# Nanobody design against DNA polymerase III subunit chi

Target, DNA polymerase III subunit chi from Rhodocyclales: MTEVNCYHDQPDRLTQAVRLAALAWERRKPITFFIPDPARAEAFDKALWANDPLSFIPHCHSNSAEADRTLIIITDNLDVVQQDELLVNLADEVPAGFARYQRLFEIVTRHDDDKATARERMAFYKDRGYPITYRKSN

Starting nanobody, numbered sequentially like the target: EVQLVESGGGLVQAGESLRLSCAASGSLSEFLLVGWYRQPPGKQREGVAAISSDGSIYYAESVKGRFAISKANAKNTVYLQMNSLRPEDTAVYYCKVVYENEEYWGQGTQVTVSS

In silico complex, binder last:
């Protein structure tokens, strides 16, 4: 059953997402980022190339020819992704198909609009009996 | 398994240009990423420029408009053209490739820019 890890009280969603990508690359772990919003996906793509310090974290979109040999995948559709270990949700909804993954990361900031949509997602996981671990920033 | 040899470093005056080369033992088309990094004296290594496997090119903000990364697949060589050099560009420059999700680094080449 998918383990849900919730990083709460974050100053920014994308900053924490980049940290998770960097850790996954360091450990050579496959990781999927669910980002159906194109503007958010573009912002995350730029952040992976231009992170401070600049690391040029290798990644691609799930529709790329390189997807089968790339550890860090950005997608708007989990059904086309072959990975099943680590999933990061950067959408405002629960990702359709999340349950095949071993671990799902949720990132919740202090901003009111983000907290409102996150409350709905966390209630969804809780109501269905998914194990949830809460993590503070740092 | 991948060997990288950098060349083209040296001592130059501010405002001058240098071209760095990195010869790779493997085919450039097999790499997920080819790139240049630098380590300034007493500082952490930092990314300078990269070409991803889809041909997208990325630059550090500090070098945009002055540096140009390119590659010649027929020669298995990656280049860094460095124009309008500044004293803060002084560093050891390293070539890196990513092959089969492993990082391979060259030995480094020194670039020194005097005022």
């Amino acid at each position: 059953m998918t383990e849900v890890n919730c990083y709460h009280d974050q100053p920014d969603r994308l900053t924490q997402a980049v940290r998770l990508a960097a850790l996954a690359w360091e450990r050579r772990k496959p990781i999927t980022f669910f980002i159906p919003d194109p503007a958010r996906a573009e912002a995350f793509d730029k952040a992976l190339w231009a992170n401070d310090p600049l690391s040029f974290i290798p990644h691609c979109h799930s529709n790329s020819a390189e997807a089968d040999r790339t550890l860090i995948i950005i997608t708007d559709n989990l059904d086309v992704v072959q990975q099943d270990e680590l999933l990061v949700n950067l959408a405002d909804e629960v990702p359709a198909g999340f349950a095949r993954y071993q671990r799902l990361f949720e990132i919740v900031t202090r901003h009111d609009d983000d907290k409102a949509t996150a409350r709905e997602r966390m209630a969804f996981y809780k109501d269905r009996g998914y194990p949830i671990t809460y993590r503070k920033s740092n | 398994e991948v060997q990288l040899v950098e060349s083209g470093g040296g001592l130059v005056q501010a405002g001058e240009s240098l071209r760095l080369s990195c010869a790779a033992s493997g085919s450039l088309s097999e790499f997920l990423l080819v790139g240049w990094y630098r380590q300034p004296p007493g500082k952490q290594r930092e990314g300078v420029a990269a070409i991803s496997s889809d041909g997208s090119i990325y630059y550090a903000e500090s070098v945009k408009g002055r540096f140009a990364i390119s590659k010649a697949n027929a020669k298995n060589t990656v280049y860094l053209q460095m124009n309008s050099l500044r004293p803060e560009d002084t560093a050891v420059y390293y070539c890196k490739v990513v092959y089969e999700n492993e990082e391979y680094w060259g030995q480094g080449t020194q670039v020194t820019v005097s005022s």

All complexes here are computer models, so every binding outcome is a prediction rather than a measurement.

## L32E+S53H

What happens when the starting nanobody, the first baseline, takes L32E in CDR1 and S53H in CDR2?

Result: Computed binding drops sharply. In the baseline, L32 lies against target E66 and R69, and S53 against E66, but the candidate cannot be reliably placed. The new glutamate may repel E66, though the histidine could also contribute.

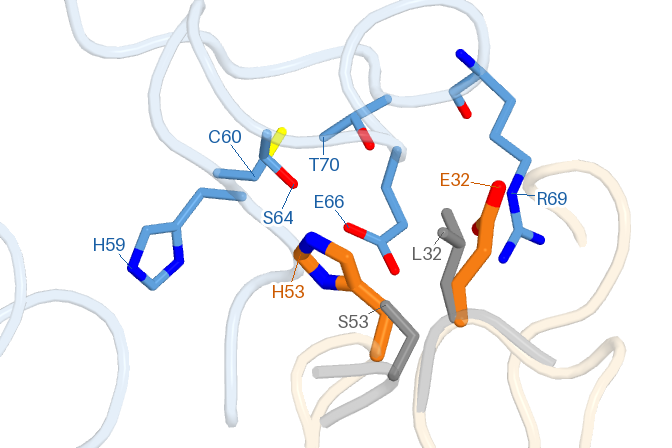
L32E+S53H overlaid on the baseline pose near target E66 and R69, with old side chains gray, new ones orange and target residues blue. Dashes in these pictures mark polar contacts in a single prediction; a bond that most other predictions lack is treated as absent in the text.

## S29R+L33Q+Y58W

How do S29R and L33Q in CDR1 fare alongside Y58W in CDR2?

Result: The combination is predicted to be neutral. Binder position 29 still only grazes target R69. Q33 merely brushes target W49 and F56, where leucine packed. W58 loses tyrosine's hydrogen bond to W49 but covers target W49, A50 and F56. Neighbouring contacts also shift, so gains and losses may cancel.

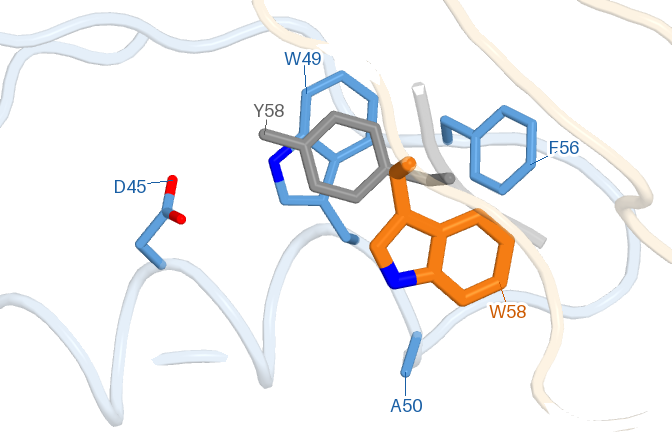
Y58W beside target W49, A50 and F56.

## Y58V

What does Y58V do on its own?

Result: It ranks about the same, and the baseline stays. Valine gives up the hydrogen bond to target W49 while resting against both W49 and F56, suggesting that this bond is dispensable.

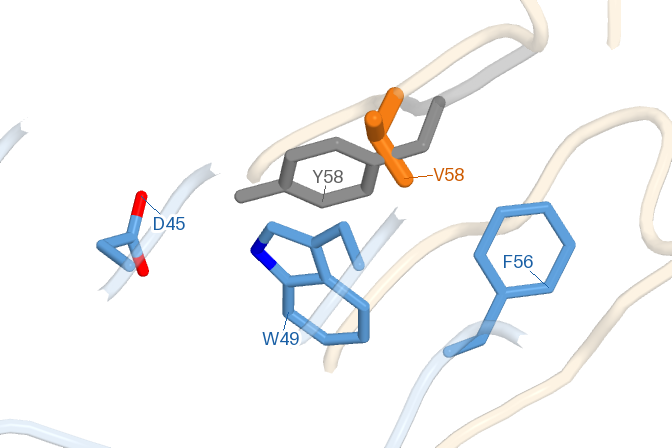
Y58V with target W49 and F56.

## A50L

How does CDR2 respond to A50L?

Result: The modelled interface deteriorates. Alanine touches target F56, and leucine reaches W49 too. However, binder L33 trades target F56 for P58, binder L32 leaves target R69, and framework Y37 loses its hydrogen bond to the target S55 backbone. The added bulk probably displaces its neighbours.

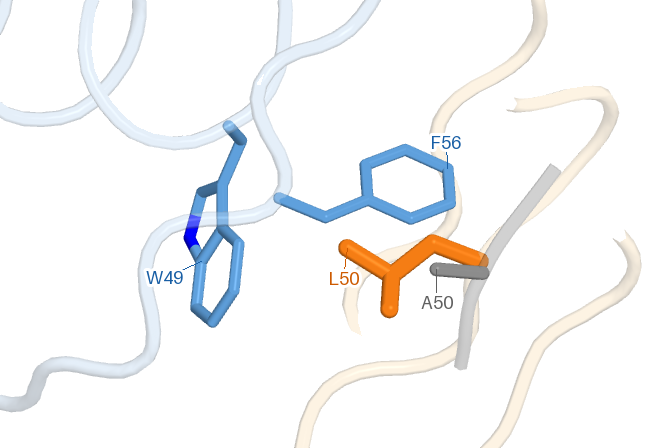
A50L with target W49 and F56.

## L33F

What follows from the aromatic swap L33F in CDR1?

Result: The candidate ranks worse. Leucine spans target W49 and F56, whereas phenylalanine meets only F56. Binder Y37 and N101 also lose hydrogen bonds to the target backbone. A rigid ring seems to fit here less well than a branched chain.

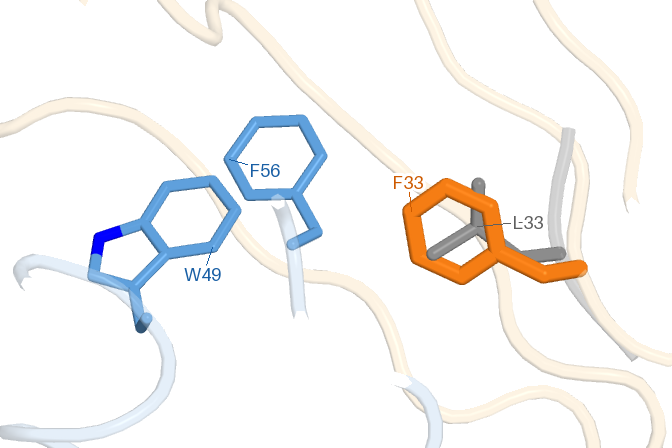
L33F near target W49 and F56.

## L33K+Y58L

What if L33K in CDR1 is paired with Y58L in CDR2?

Result: The pair is predicted to be strongly deleterious. Both original residues contact target W49, and no dependable binding arrangement emerges for the candidate. Since valine is tolerated at binder position 58, lysine's charge against the aromatic patch is the likelier cause.

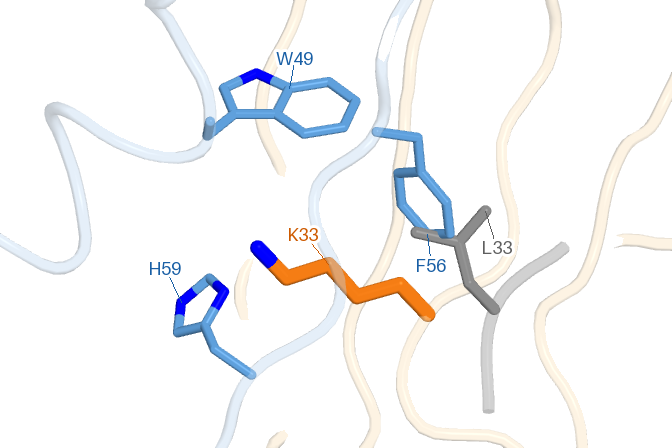
L33K near target W49, F56 and H59.

## N101D

What is the effect of N101D in CDR3?

Result: The modelled interaction gets much weaker. N101 nestles against target W25 and L71, and hydrogen-bonds through its backbone to target R28 and also to the backbone of target R69. With aspartate, the nanobody's placement becomes uncertain. The shape hardly changes, so the added charge or missing amide donor is probably responsible.

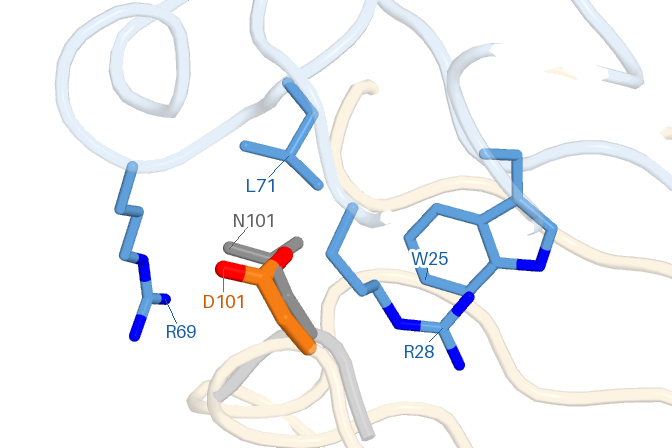
N101D among target W25, R28, R69 and L71.

## A50Y+S53D+D54E

How does a candidate with A50Y, S53D and D54E, all in CDR2, compare?

Result: It ranks far worse and yields no trustworthy complex. In the baseline, A50 meets target F56, S53 meets target E66, and D54 has no lasting contact. Tyrosine may crowd F56 and the acids may repel E66, but these effects cannot be separated.

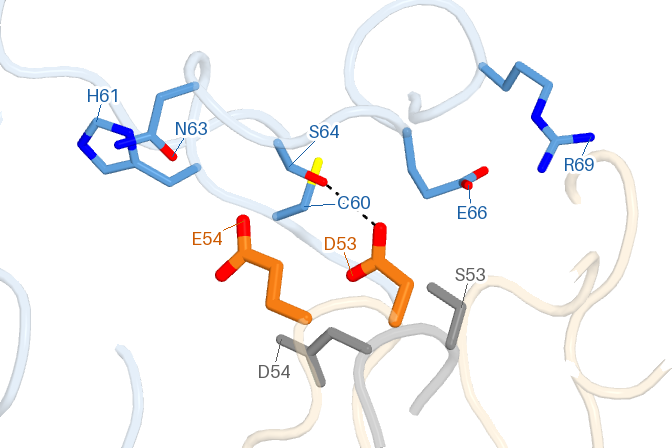
S53D+D54E near target S64, E66 and R69.

## E30T+V98A

What comes of E30T in CDR1 with V98A in CDR3?

Result: Computed binding goes down steeply. T30 preserves the backbone hydrogen bond to target R69. A98 keeps valine's contact with target P58 but no longer reaches W25, while binder N101 loses both W25 and its bond to the R69 backbone. This suggests that valine supports CDR3 packing, although its swap is not tested alone.

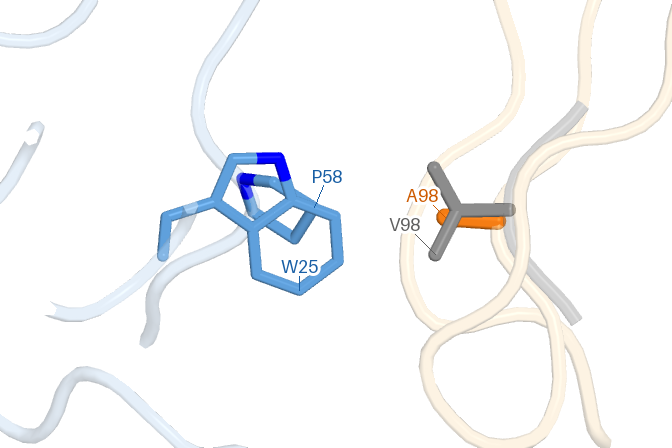
V98A beside target W25 and P58.

## L32Q+V98M+N101W

What about L32Q in CDR1 together with V98M and N101W in CDR3?

Result: The modelled interface deteriorates severely, leaving the new contacts unclear. Larger side chains may overfill the space that V98 and N101 occupy around target W25, and glutamine may replace leucine poorly against target E66 and R69.

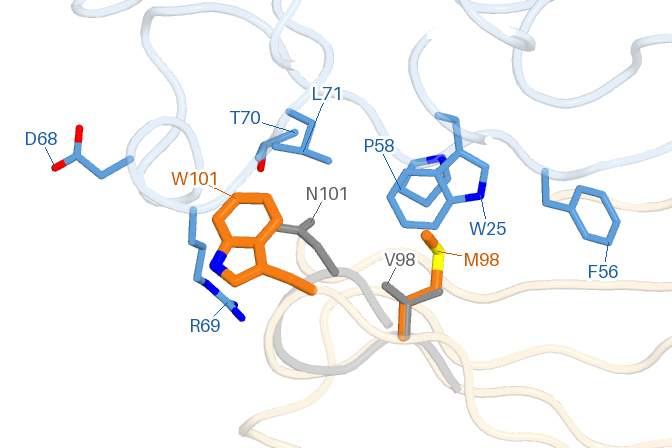
V98M+N101W overlaid on the baseline pose near target W25, P58 and L71.

## S53W+Y58V+E103Y

How do S53W and Y58V in CDR2 combine with E103Y in CDR3?

Result: They are predicted to be highly deleterious, and the model settles on no reliable arrangement. Y58V alone is neutral, so suspicion falls on the new rings. One replaces a small serine beside target E66, the other a glutamate hydrogen-bonded to target W25.

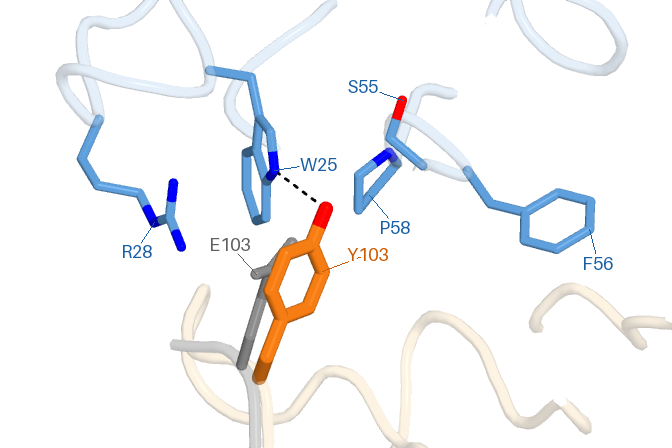
E103Y near target W25, R28 and P58.

## D54S+E103D

What do D54S in CDR2 and E103D in CDR3 do together?

Result: Computed binding goes up, and this candidate becomes the baseline. Binder position 54 has no stable contact before or after. The shorter D103 exchanges glutamate's packing and hydrogen bond with target W25 for a salt bridge to target R28. That pairing plausibly explains the gain, though removing the charge of D54 may also help.

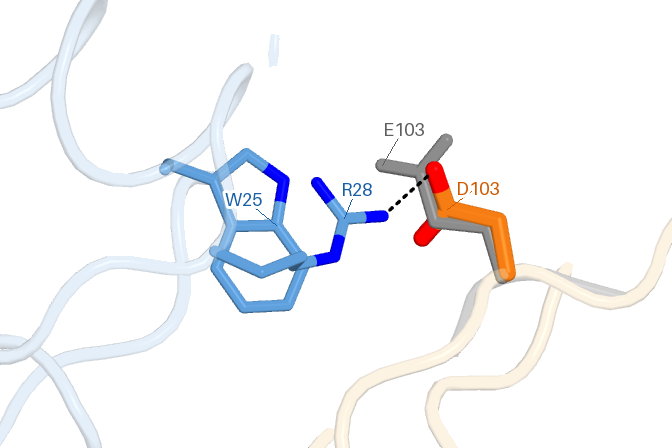
E103D with target W25 and R28.

## Y58H

With D54S+E103D in place, how does Y58H fare?

Result: The candidate ranks better, so the swap is carried forward. Histidine lacks tyrosine's hydrogen bond to target W49 but lies against both W49 and F56. Valine reached the same residues without benefit on the earlier baseline, so the contacts alone do not explain the gain.

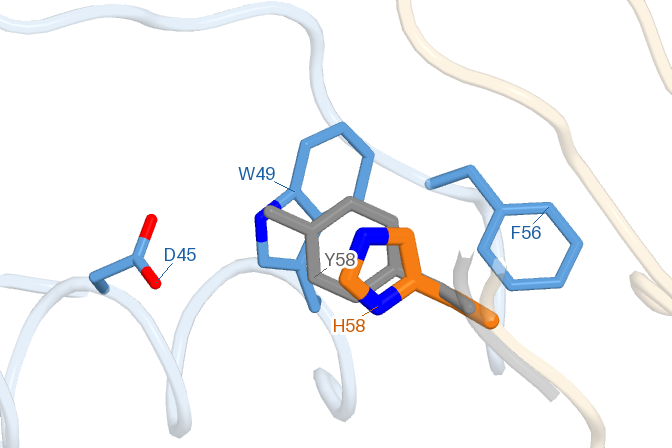
Y58H beside target W49 and F56.

## S52A+S53A+E102R

What happens on adding S52A and S53A in CDR2 and E102R in CDR3?

Result: The modelled interaction gets stronger, and all three swaps join the baseline. A52 retains serine's contact with target W49. A53 rests against target E66, to which S53 was hydrogen-bonded in the preceding baseline. R102 skims target R28, whereas E102 had no steady partner. Alanine may suit the nonpolar W49 ring, but no single swap can be credited.

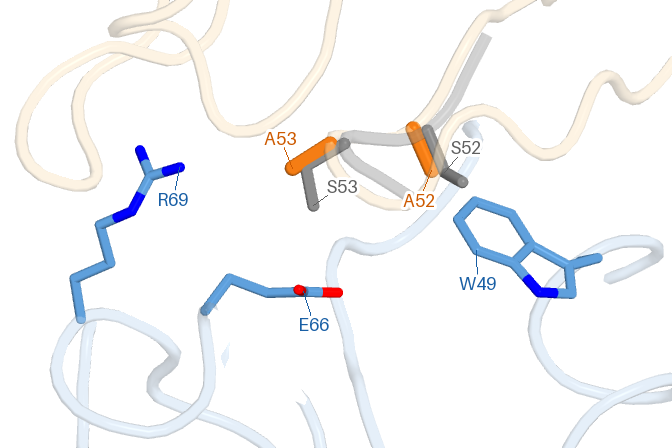
S52A+S53A near target W49, E66 and R69.

## S29G+S54I

How does this baseline respond to S29G in CDR1 and S54I in CDR2?

Result: The pair is predicted to be deleterious and is not kept. Both serines made only glancing contact. G29 now forms a backbone hydrogen bond to target R69, I54 presses against target E66, and binder H58 gains a hydrogen bond to target W49. Binder L32, however, loses E66. That loss or glycine's flexibility may outweigh the additions, but the contacts do not settle it.

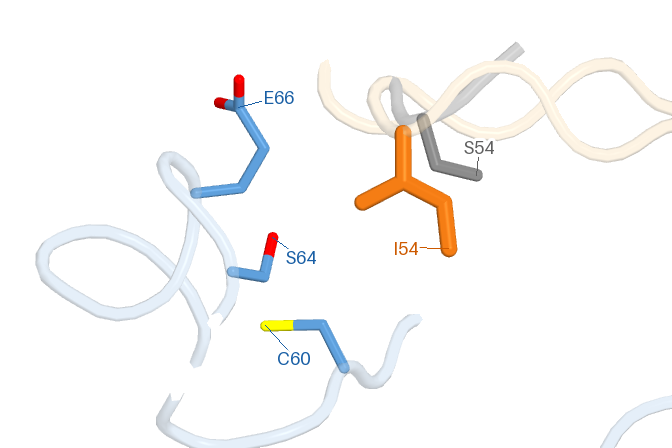
S54I near target C60, S64 and E66.

## D54S+E103D+Y58H+S52A+S53A+E102R

The best design overall carries these six swaps, and its predicted binding is far better than that of the starting nanobody.

Final sequence: EVQLVESGGGLVQAGESLRLSCAASGSLSEFLLVGWYRQPPGKQREGVAAIAASGSIHYAESVKGRFAISKANAKNTVYLQMNSLRPEDTAVYYCKVVYENRDYWGQGTQVTVSS

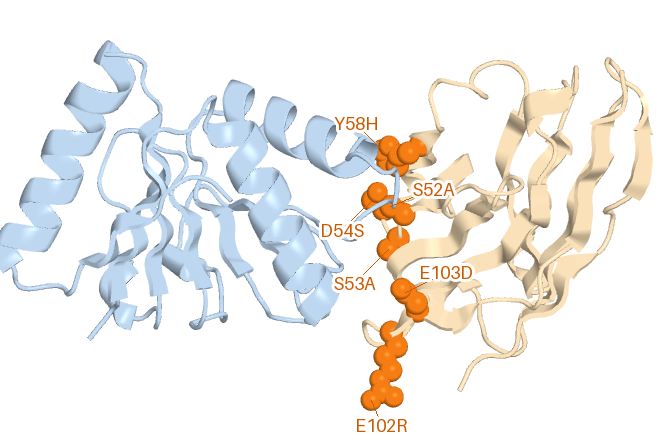
The final complex, with the target pale blue, the binder pale orange and side chains that differ from the start as orange spheres.

## What does this target want from a binder?

The predictions favor compact packing over target W49 and F56: leucine at binder position 33, alanine at 50 and 52, and histidine at 58. Alongside, the nanobody's framework residues Y37 and G47, never swapped, hydrogen-bond to the backbone of target S55 and L54.

Around target W25, R28 and P58, the models prefer valine at binder position 98, a neutral amide at 101 and a short acid at 103 that pairs with R28. Near target E66 and R69, they favor leucine at binder position 32 and a small, uncharged residue at 53, with position 30 bonding through its backbone.

The clearest things to avoid are extra bulk at binder position 50, phenylalanine at 33 and an acid at 101. Combined swaps also argue, less directly, against acids facing target E66, lysine at binder position 33, resizing 98, and large rings at 53, 101 or 103. Added contacts do not guarantee stronger computed binding, especially when existing ones are displaced.